User: The target is glutamate--cysteine ligase from Eubacteriales, and the binder is a nanobody, numbered sequentially along its chain.

Target sequence: MIEYENYGKLESLAELENAIEMGLDIEFLLYDTRYNISWRDNKPFICECPEGVAKFFDTSELLLQRYEVGDNPLKSLWGDMKILSM

Starting nanobody: QVQLQESGGGLVQAGSSLRLACAATGSTFRIKIMGWYRQAPGKQRGMVAIISSRGRTKYADSVKGRFTISRDNAKNTVYLQMNSLKPEDTATYYCHAMEFRVRGGEAIVVDYWGQGTQVTVSS

Folding the sequences together gives this model.
């Protein structure tokens, strides 16, 4: 049985950074947890969906460097992200 | 599904200006980001300037203040105004578009590339 994947895959860290910087509203799975990256008041944020509190950063670079999932910065995990929407 | 056609390249002297255009045709309404990349012989293809459908922009450091990207959403066309050209700007310039779509229960990030247009800047 062949199942379709319900997610997109990024080709590089640069693609992720560009998507955030361009203001895309990104929804993704990482290790079975759902996340949303977007912008509010000209600051990027990430939250765990549906119950997480939004964490805001001054720049997309800081979001990627400082937001951690299981002791790893998000920037090191870009290849494991399963994109649901952007 | 999306075709990109570049125009506006050429041979110019240092200090001159050029304006590149990239027209996107086909099923273009899912395009999220468009932009320009360039590649000189022996070098990797690198970002020059990108623009979102909402008008946010990003530039490579080497072109800031000299190049301006703009977008005409009604025509699905992006432009790169290149001023104060230098010999190091010599490269093949490629139009790029990124779309995100959902089809048959599958989410897809798709990158499209033009064939490229040559810009040569002589001293």
């Amino acid at each position: 049985m062949i199942e379709y994947e319900n997610y997109g895959k990024l080709e590089s860290l640069a693609e992720l950074e560009n998507a955030i910087e361009m203001g895309l509203d990104i929804e993704f799975l990482l290790y079975d947890t759902r996340y949303n990256i977007s912008w509010r008041d000209n600051k990027p944020f990430i939250c765990e969906c549906p119950e997480g509190v939004a964490k805001f950063f001054d720049t997309s670079e800081l979001l990627l460097q400082r937001y951690e999932v299981g002791d790893n910065p998000l920037k090191s995990l870009w290849g494991d992200m399963k994109i649901l929407s952007m | 599904q999306v075709q990109l056609q570049e125009s506006g390249g050429g041979l110019v002297q240092a200090g001159s200006s050029l304006r590149l255009a990239c027209a996107a045709t086909g099923s273009t309404f899912r395009i999220k980001i468009m932009g320009w990349y360039r590649q000189a012989p022996g070098k990797q293809r690198g970002m020059v300037a990108i623009i979102s459908s909402r008008g946010r922009t990003k530039y490579a450091d080497s072109v800031k203040g000299r190049f301006t990207i703009s977008r005409d959403n009604a025509k699905n066309t992006v432009y790169l105004q290149m001023n104060s050209l230098k010999p190091e700007d010599t490269a093949t310039y490629y139009c790029h578009a990124m779309e995100f779509r959902v089809r048959g229960g599958e989410a897809i990030v798709v990158d499209y590339w033009g064939q490229g247009t040559q810009v040569t800047v002589s001293s």

All structures and binding effects discussed here are computed, not measured.

What do K58L in the binder's CDR2 and F100Y in its CDR3 do?

Advisor: They are predicted to impair binding. One removes a positive charge and the other adds a hydroxyl to an aromatic ring. Neither this variant nor the start can be placed reliably on the target, so contacts cannot explain the result.

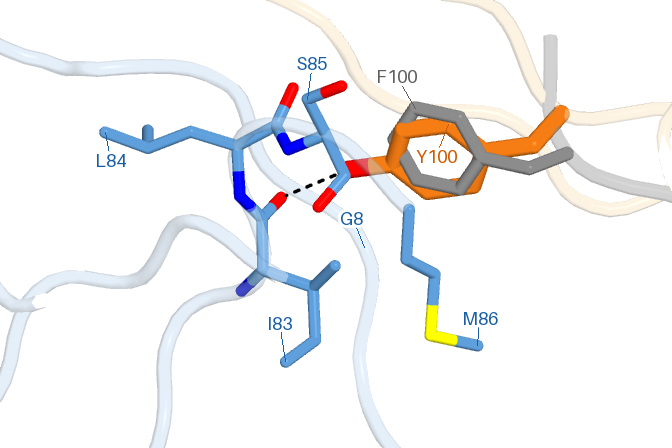
F100Y near target Gly8, Ile83 and Met86, with the old side chain gray, the new one orange and target residues blue. In every panel, a dashed line is a polar contact in that particular model; the text follows the consensus of the predictions, so the two can differ.

User: What about I33W in CDR1 with M98D in CDR3?

Advisor: This pair ranks worse than the start. It brings in a bulky indole and swaps a nonpolar side chain for an acid, and the binding mode remains uncertain.

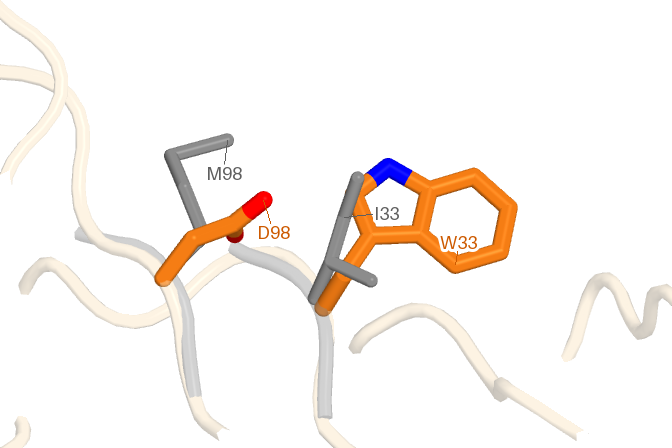
I33W and M98D with the binders overlaid and no target residue close enough to draw.

User: And I33D with M98G, at the same positions?

Advisor: Predicted affinity is lower than for the start. Two hydrophobic residues give way to an acid and a flexible glycine, with no dependable interface to interpret.

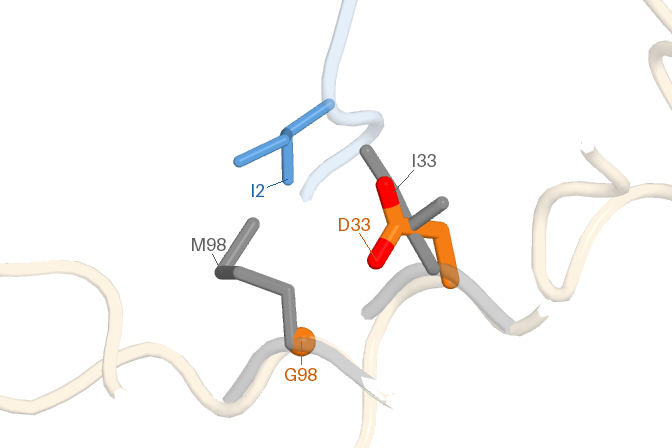
I33D and M98G near target Ile2, with the binders overlaid.

User: How do R54H in CDR2 and G105R in CDR3 fare?

Advisor: They are expected to hurt. In effect, an arginine moves from one loop to another, but where either loop meets the target is unresolved.

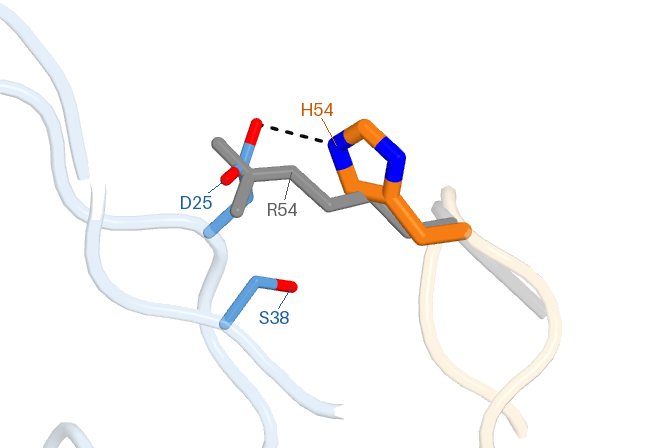
R54H near target Asp25 and Ser38, with the binders overlaid.

User: What does V109E in CDR3 do alone?

Advisor: It is predicted to impair binding. A small hydrophobic side chain becomes negatively charged, and the placement is too uncertain to say what it faces.

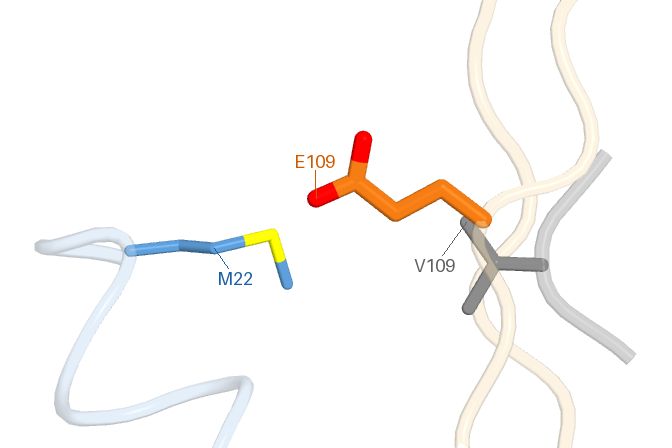
V109E near target Met22, with the binders overlaid.

User: What if R56S in CDR2 accompanies G105R?

Advisor: That ranks worse than the start, again without trustworthy contacts. Both steps containing G105R lose ground, but neither separates it from its partner.

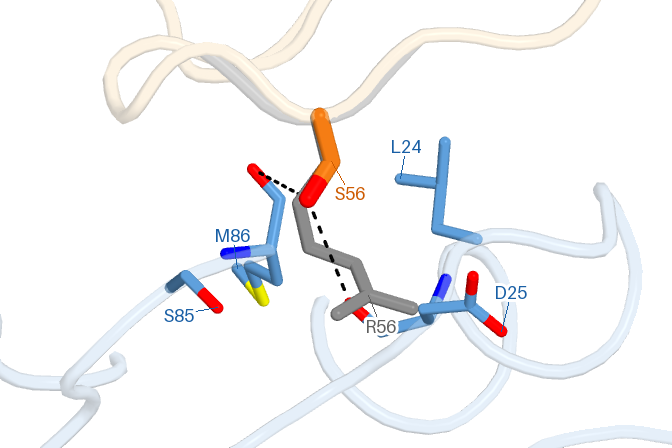
R56S near target Leu24, Asp25 and Met86, with the binders overlaid.

User: How about K58Y with E106N in CDR3?

Advisor: Predicted affinity is lower. Two opposite charges are replaced by neutral side chains, and the binder still finds no convincing site.

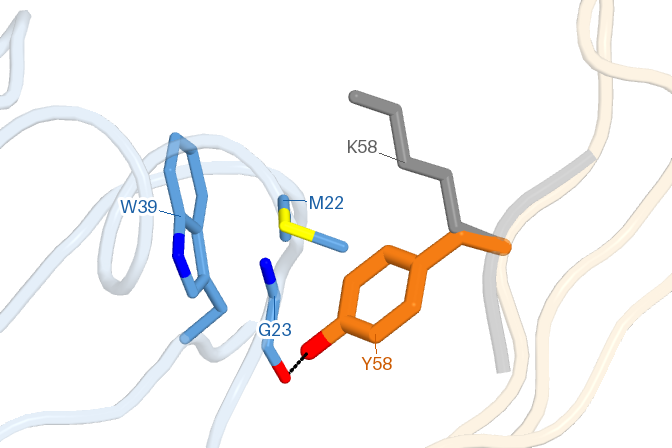
K58Y near target Met22, Gly23 and Trp39, with the binders overlaid.

User: And I51S in CDR2 with F100W?

Advisor: These changes are expected to hurt. Position 51 becomes small and polar while position 100 gains a larger ring, but the modelled complex is too doubtful to suggest a cause.

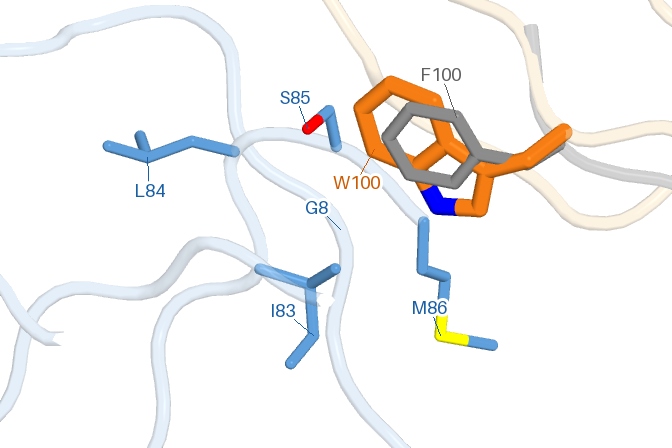
F100W near target Gly8, Ile83 and Met86.

User: What happens with S52D and K58H, both in CDR2?

Advisor: The design ranks worse, so the start remains the best design so far. Making this loop less positive does not settle its position on the target.

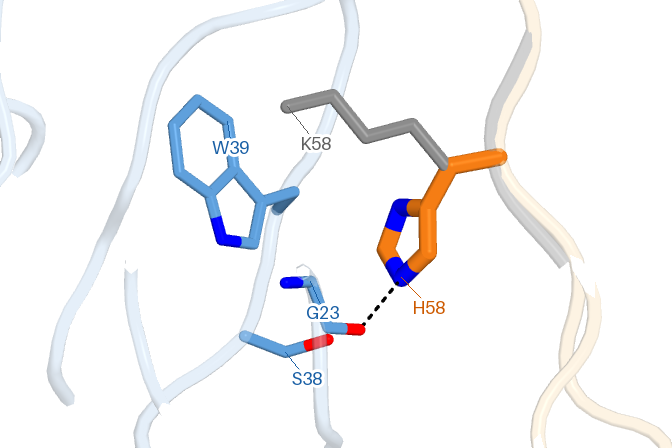
K58H near target Gly23, Ser38 and Trp39, with the binders overlaid.

User: What does A107L in CDR3 do?

Advisor: It is predicted to improve binding greatly and is carried forward. The nanobody now has a well-defined placement, with its Leu107 against target Gly8 and Met86.

Leucine reaches farther than alanine's methyl group. Glycine leaves room for that bulk, and methionine offers a pliable, nonpolar surface, so Leu107 plausibly acts as a hydrophobic anchor. Because this change comes alone, the gain belongs to it.

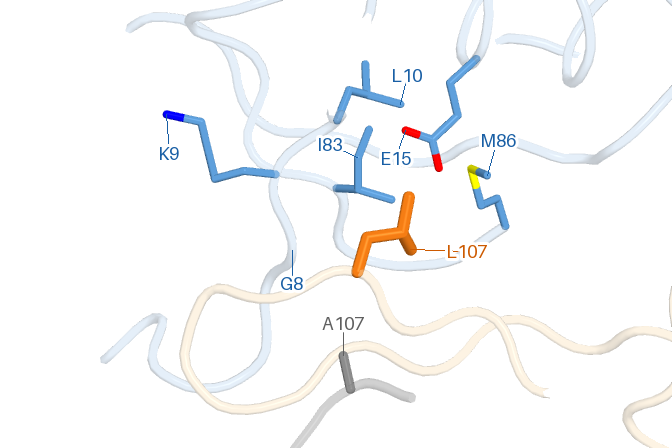
A107L among target Gly8, Leu10, Ile83 and Met86, with the binders overlaid.

User: From that design, what do E106G and L107A do?

Advisor: Predicted affinity is far lower, and the pair is dropped. Beforehand, binder Glu106 makes a backbone-to-backbone hydrogen bond with target Tyr7, beside the Leu107 contacts. Afterward, the placement is uncertain again. Losing the leucine is probably enough to explain this, although glycine may also loosen the loop.

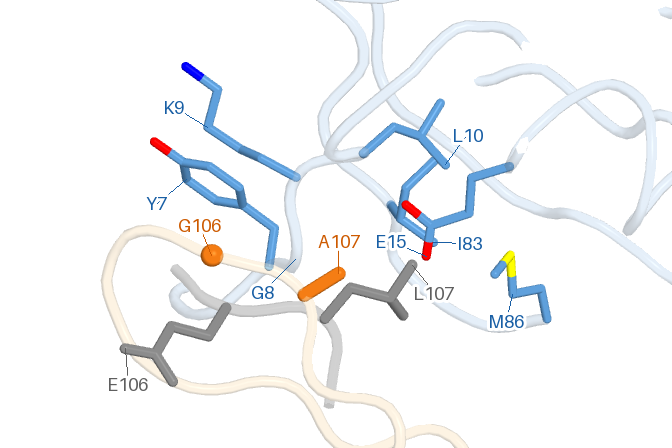
L107A and E106G near target Tyr7, Gly8, Ile83 and Met86.

User: How do I33V and R54F compare with the best design so far?

Advisor: They rank far worse and are not kept. Binder Arg54 forms a salt bridge with target Asp25, hydrogen-bonds to Ser38, and lies against Gly23 and Trp39 while bonding to their backbones. Phe54 rests against target Leu24 and Asp25 but can supply none of those polar bonds. Binder Ser52 and Arg56 also shift contacts from target Met22 to Gly23.

Val33 keeps isoleucine's contact with target Met22, so position 54 is the likelier cause, though it is not isolated.

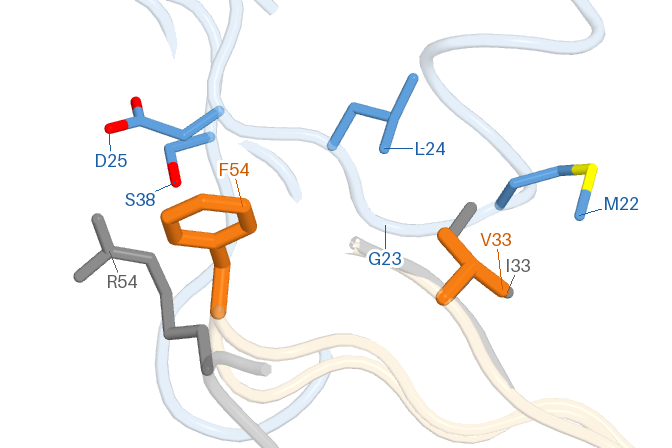
R54F and I33V near target Met22, Leu24 and Asp25, with the binders overlaid.

User: What about I50Y in CDR2 with G104A in CDR3?

Advisor: This step is expected to hurt and is set aside. Binder Tyr50 meets target Met22 as isoleucine does, and position 104 only grazes target Tyr7 either way. However, binder Ser52 loses its packing and hydrogen bond with target Met22, and binder Arg54 loses its bond to the target Gly23 backbone. The larger ring may displace CDR2, and new packing on target Gly23, Leu24 and Asp25 apparently does not compensate.

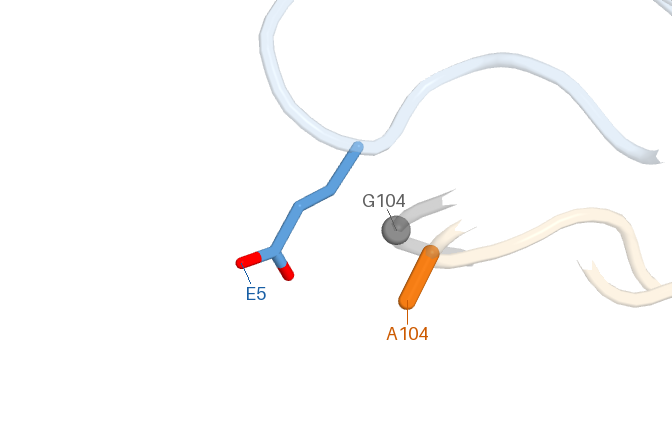
G104A near target Glu5.

User: What do S53N and R54K do in CDR2?

Advisor: Predicted affinity is higher, and both join Leu107 in the best design so far. Binder Asn53 brushes target Leu24, where serine has no lasting contact. Lys54 keeps the salt bridge to target Asp25 but gives up arginine's other contacts, and binder Val102 leaves target Ile83.

These contacts do not explain the gain. They do suggest that a positive charge at position 54 matters more than arginine's wider hydrogen-bond network.

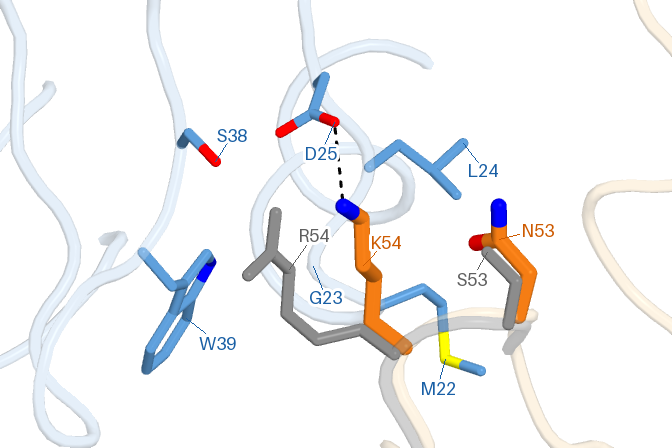
R54K and S53N near target Leu24, Asp25, Ser38 and Trp39.

User: And I33F with V109R?

Advisor: The pair is predicted to improve binding, and both are kept. Binder Val109 hardly reaches target Glu15, whereas Arg109 lies along target Glu11 and forms salt bridges with both glutamates. A long, positive side chain suits this acidic patch, which may also be why V109E fares poorly.

Binder Phe33 covers target Met22 and Leu24 as isoleucine does, but with a broader nonpolar face. Elsewhere, binder Lys58 gains contact with target Met22, and binder Lys32 trades its hydrogen bond to the target Met86 backbone for packing. This step cannot divide the credit between the changes.

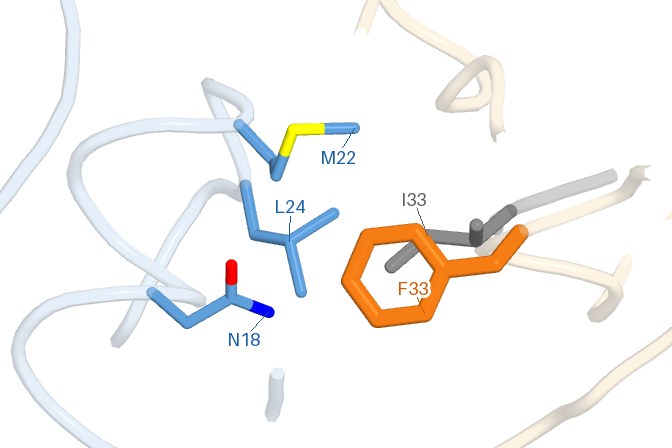
I33F near target Asn18, Met22 and Leu24.

User: What comes of I50V with M98L?

Advisor: They are expected to help and are carried forward. Binder Val50 still touches target Met22, while neither residue at 98 contacts the target consistently. Binder Lys32 regains its bond to the target Met86 backbone, and Leu107 extends its packing to target Lys9. The loops may settle more comfortably, but the changed residues' own contacts reveal no cause.

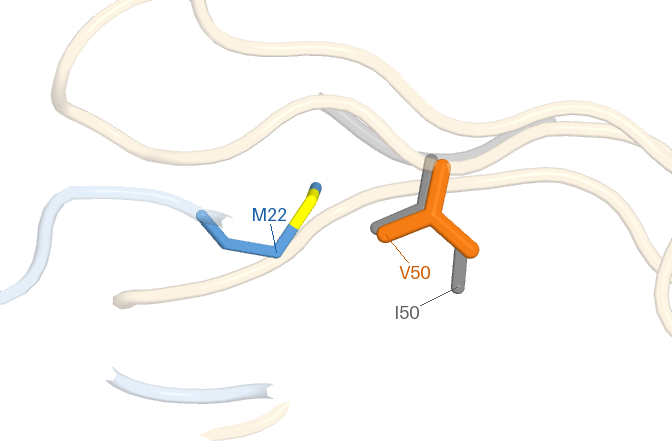
I50V beside target Met22.

User: How about S52V and K54Y?

Advisor: They are predicted to impair binding severely and are dropped. Binder Ser52 sits against target Met22 and hydrogen-bonds to its backbone, whereas valine, lacking a hydroxyl, simply rests on target Gly23. Tyr54 keeps the Gly23 packing that lysine has in this design and bonds to that backbone, but loses the salt bridge to target Asp25.

Binder Lys32 also lets go of target Leu24 and Met86, while CDR3 gains contacts with target Gly8, Lys9 and Met22. Both steps with a neutral aromatic at 54 bring large setbacks, which points to the lost charge, although each includes another change.

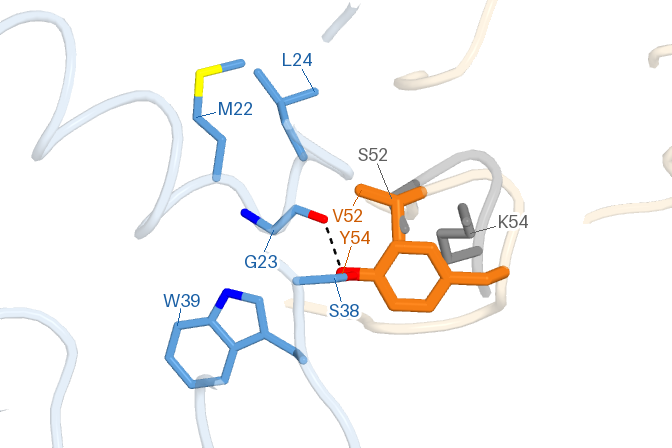
K54Y and S52V near target Met22, Gly23 and Trp39, with the binders overlaid.

User: What do F100Y and R103T do in CDR3?

Advisor: Predicted affinity is about the same, so the best design so far stays. Binder Tyr100 keeps phenylalanine's contact with target Met86, loses that with Leu24 and gains a hydrogen bond to Glu15, possibly an even trade. Position 103 only skims target Asn6 with either side chain.

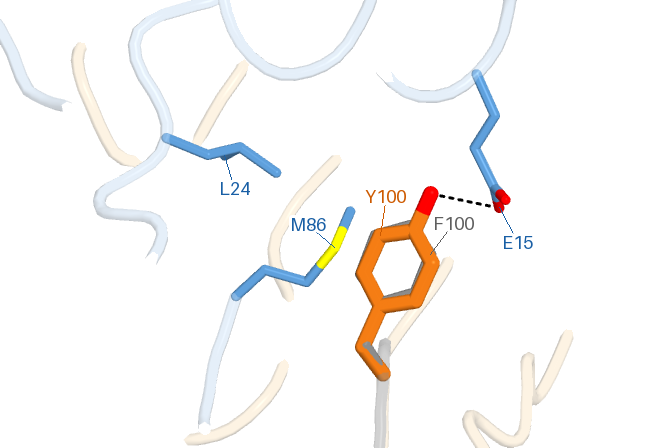
F100Y near target Glu15, Leu24 and Met86.

User: What does F33I do by itself?

Advisor: It ranks worse, so Phe33 stays. Binder Ile33 holds target Met22 but here misses Leu24. Farther away, binder Leu107 loses target Lys9, and binder Arg109 loses its packing and salt bridge with target Glu11. This reversal isolates a predicted benefit of phenylalanine, perhaps because its ring helps seat the whole interface.

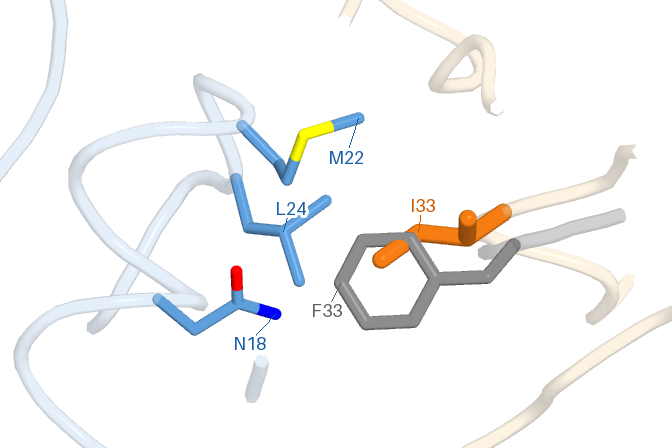
F33I near target Asn18, Met22 and Leu24.

User: Which design is best overall?

Advisor: The one carrying I33F, I50V, S53N, R54K, M98L, A107L and V109R. It ranks far better than the start and has a confidently predicted interface.

Its sequence is: QVQLQESGGGLVQAGSSLRLACAATGSTFRIKFMGWYRQAPGKQRGMVAVISNKGRTKYADSVKGRFTISRDNAKNTVYLQMNSLKPEDTATYYCHALEFRVRGGELIRVDYWGQGTQVTVSS

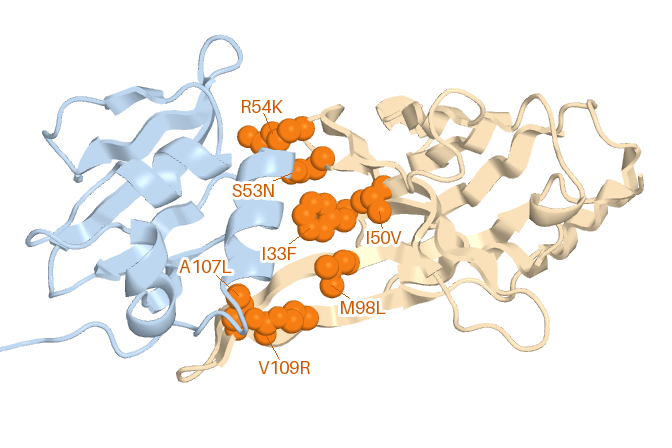
The final complex, with the target pale blue, the binder pale orange and side chains that differ from the start as orange spheres.

User: What does this target want from a binder?

Advisor: Most clearly, the predictions favor a hydrophobic anchor at binder position 107, where leucine ends up among target Gly8, Lys9, Leu10, Ile83 and Met86. Beside it, the backbone of binder residues 104 to 106 hydrogen-bonds to target Asn6 and Tyr7.

They also favor nonpolar cover for target Met22, Leu24 and Met86, shared among binder Phe33, Val50, Phe100 and the long side chain of Lys32. Around that patch, positive residues meet the target's acids: binder Lys54 pairs with Asp25, Arg56 with Glu21, and Arg109 with Glu11 and Glu15. Binder Ser52 supplies a small hydrogen-bonding group for the target Met22 backbone.

The predictions argue against alanine at 107, isoleucine in place of Phe33 and, in the starting design, glutamate at 109. With less certainty, because the changes come in pairs, they also disfavor an aromatic at 54, valine at 52 and a bulky tyrosine at 50.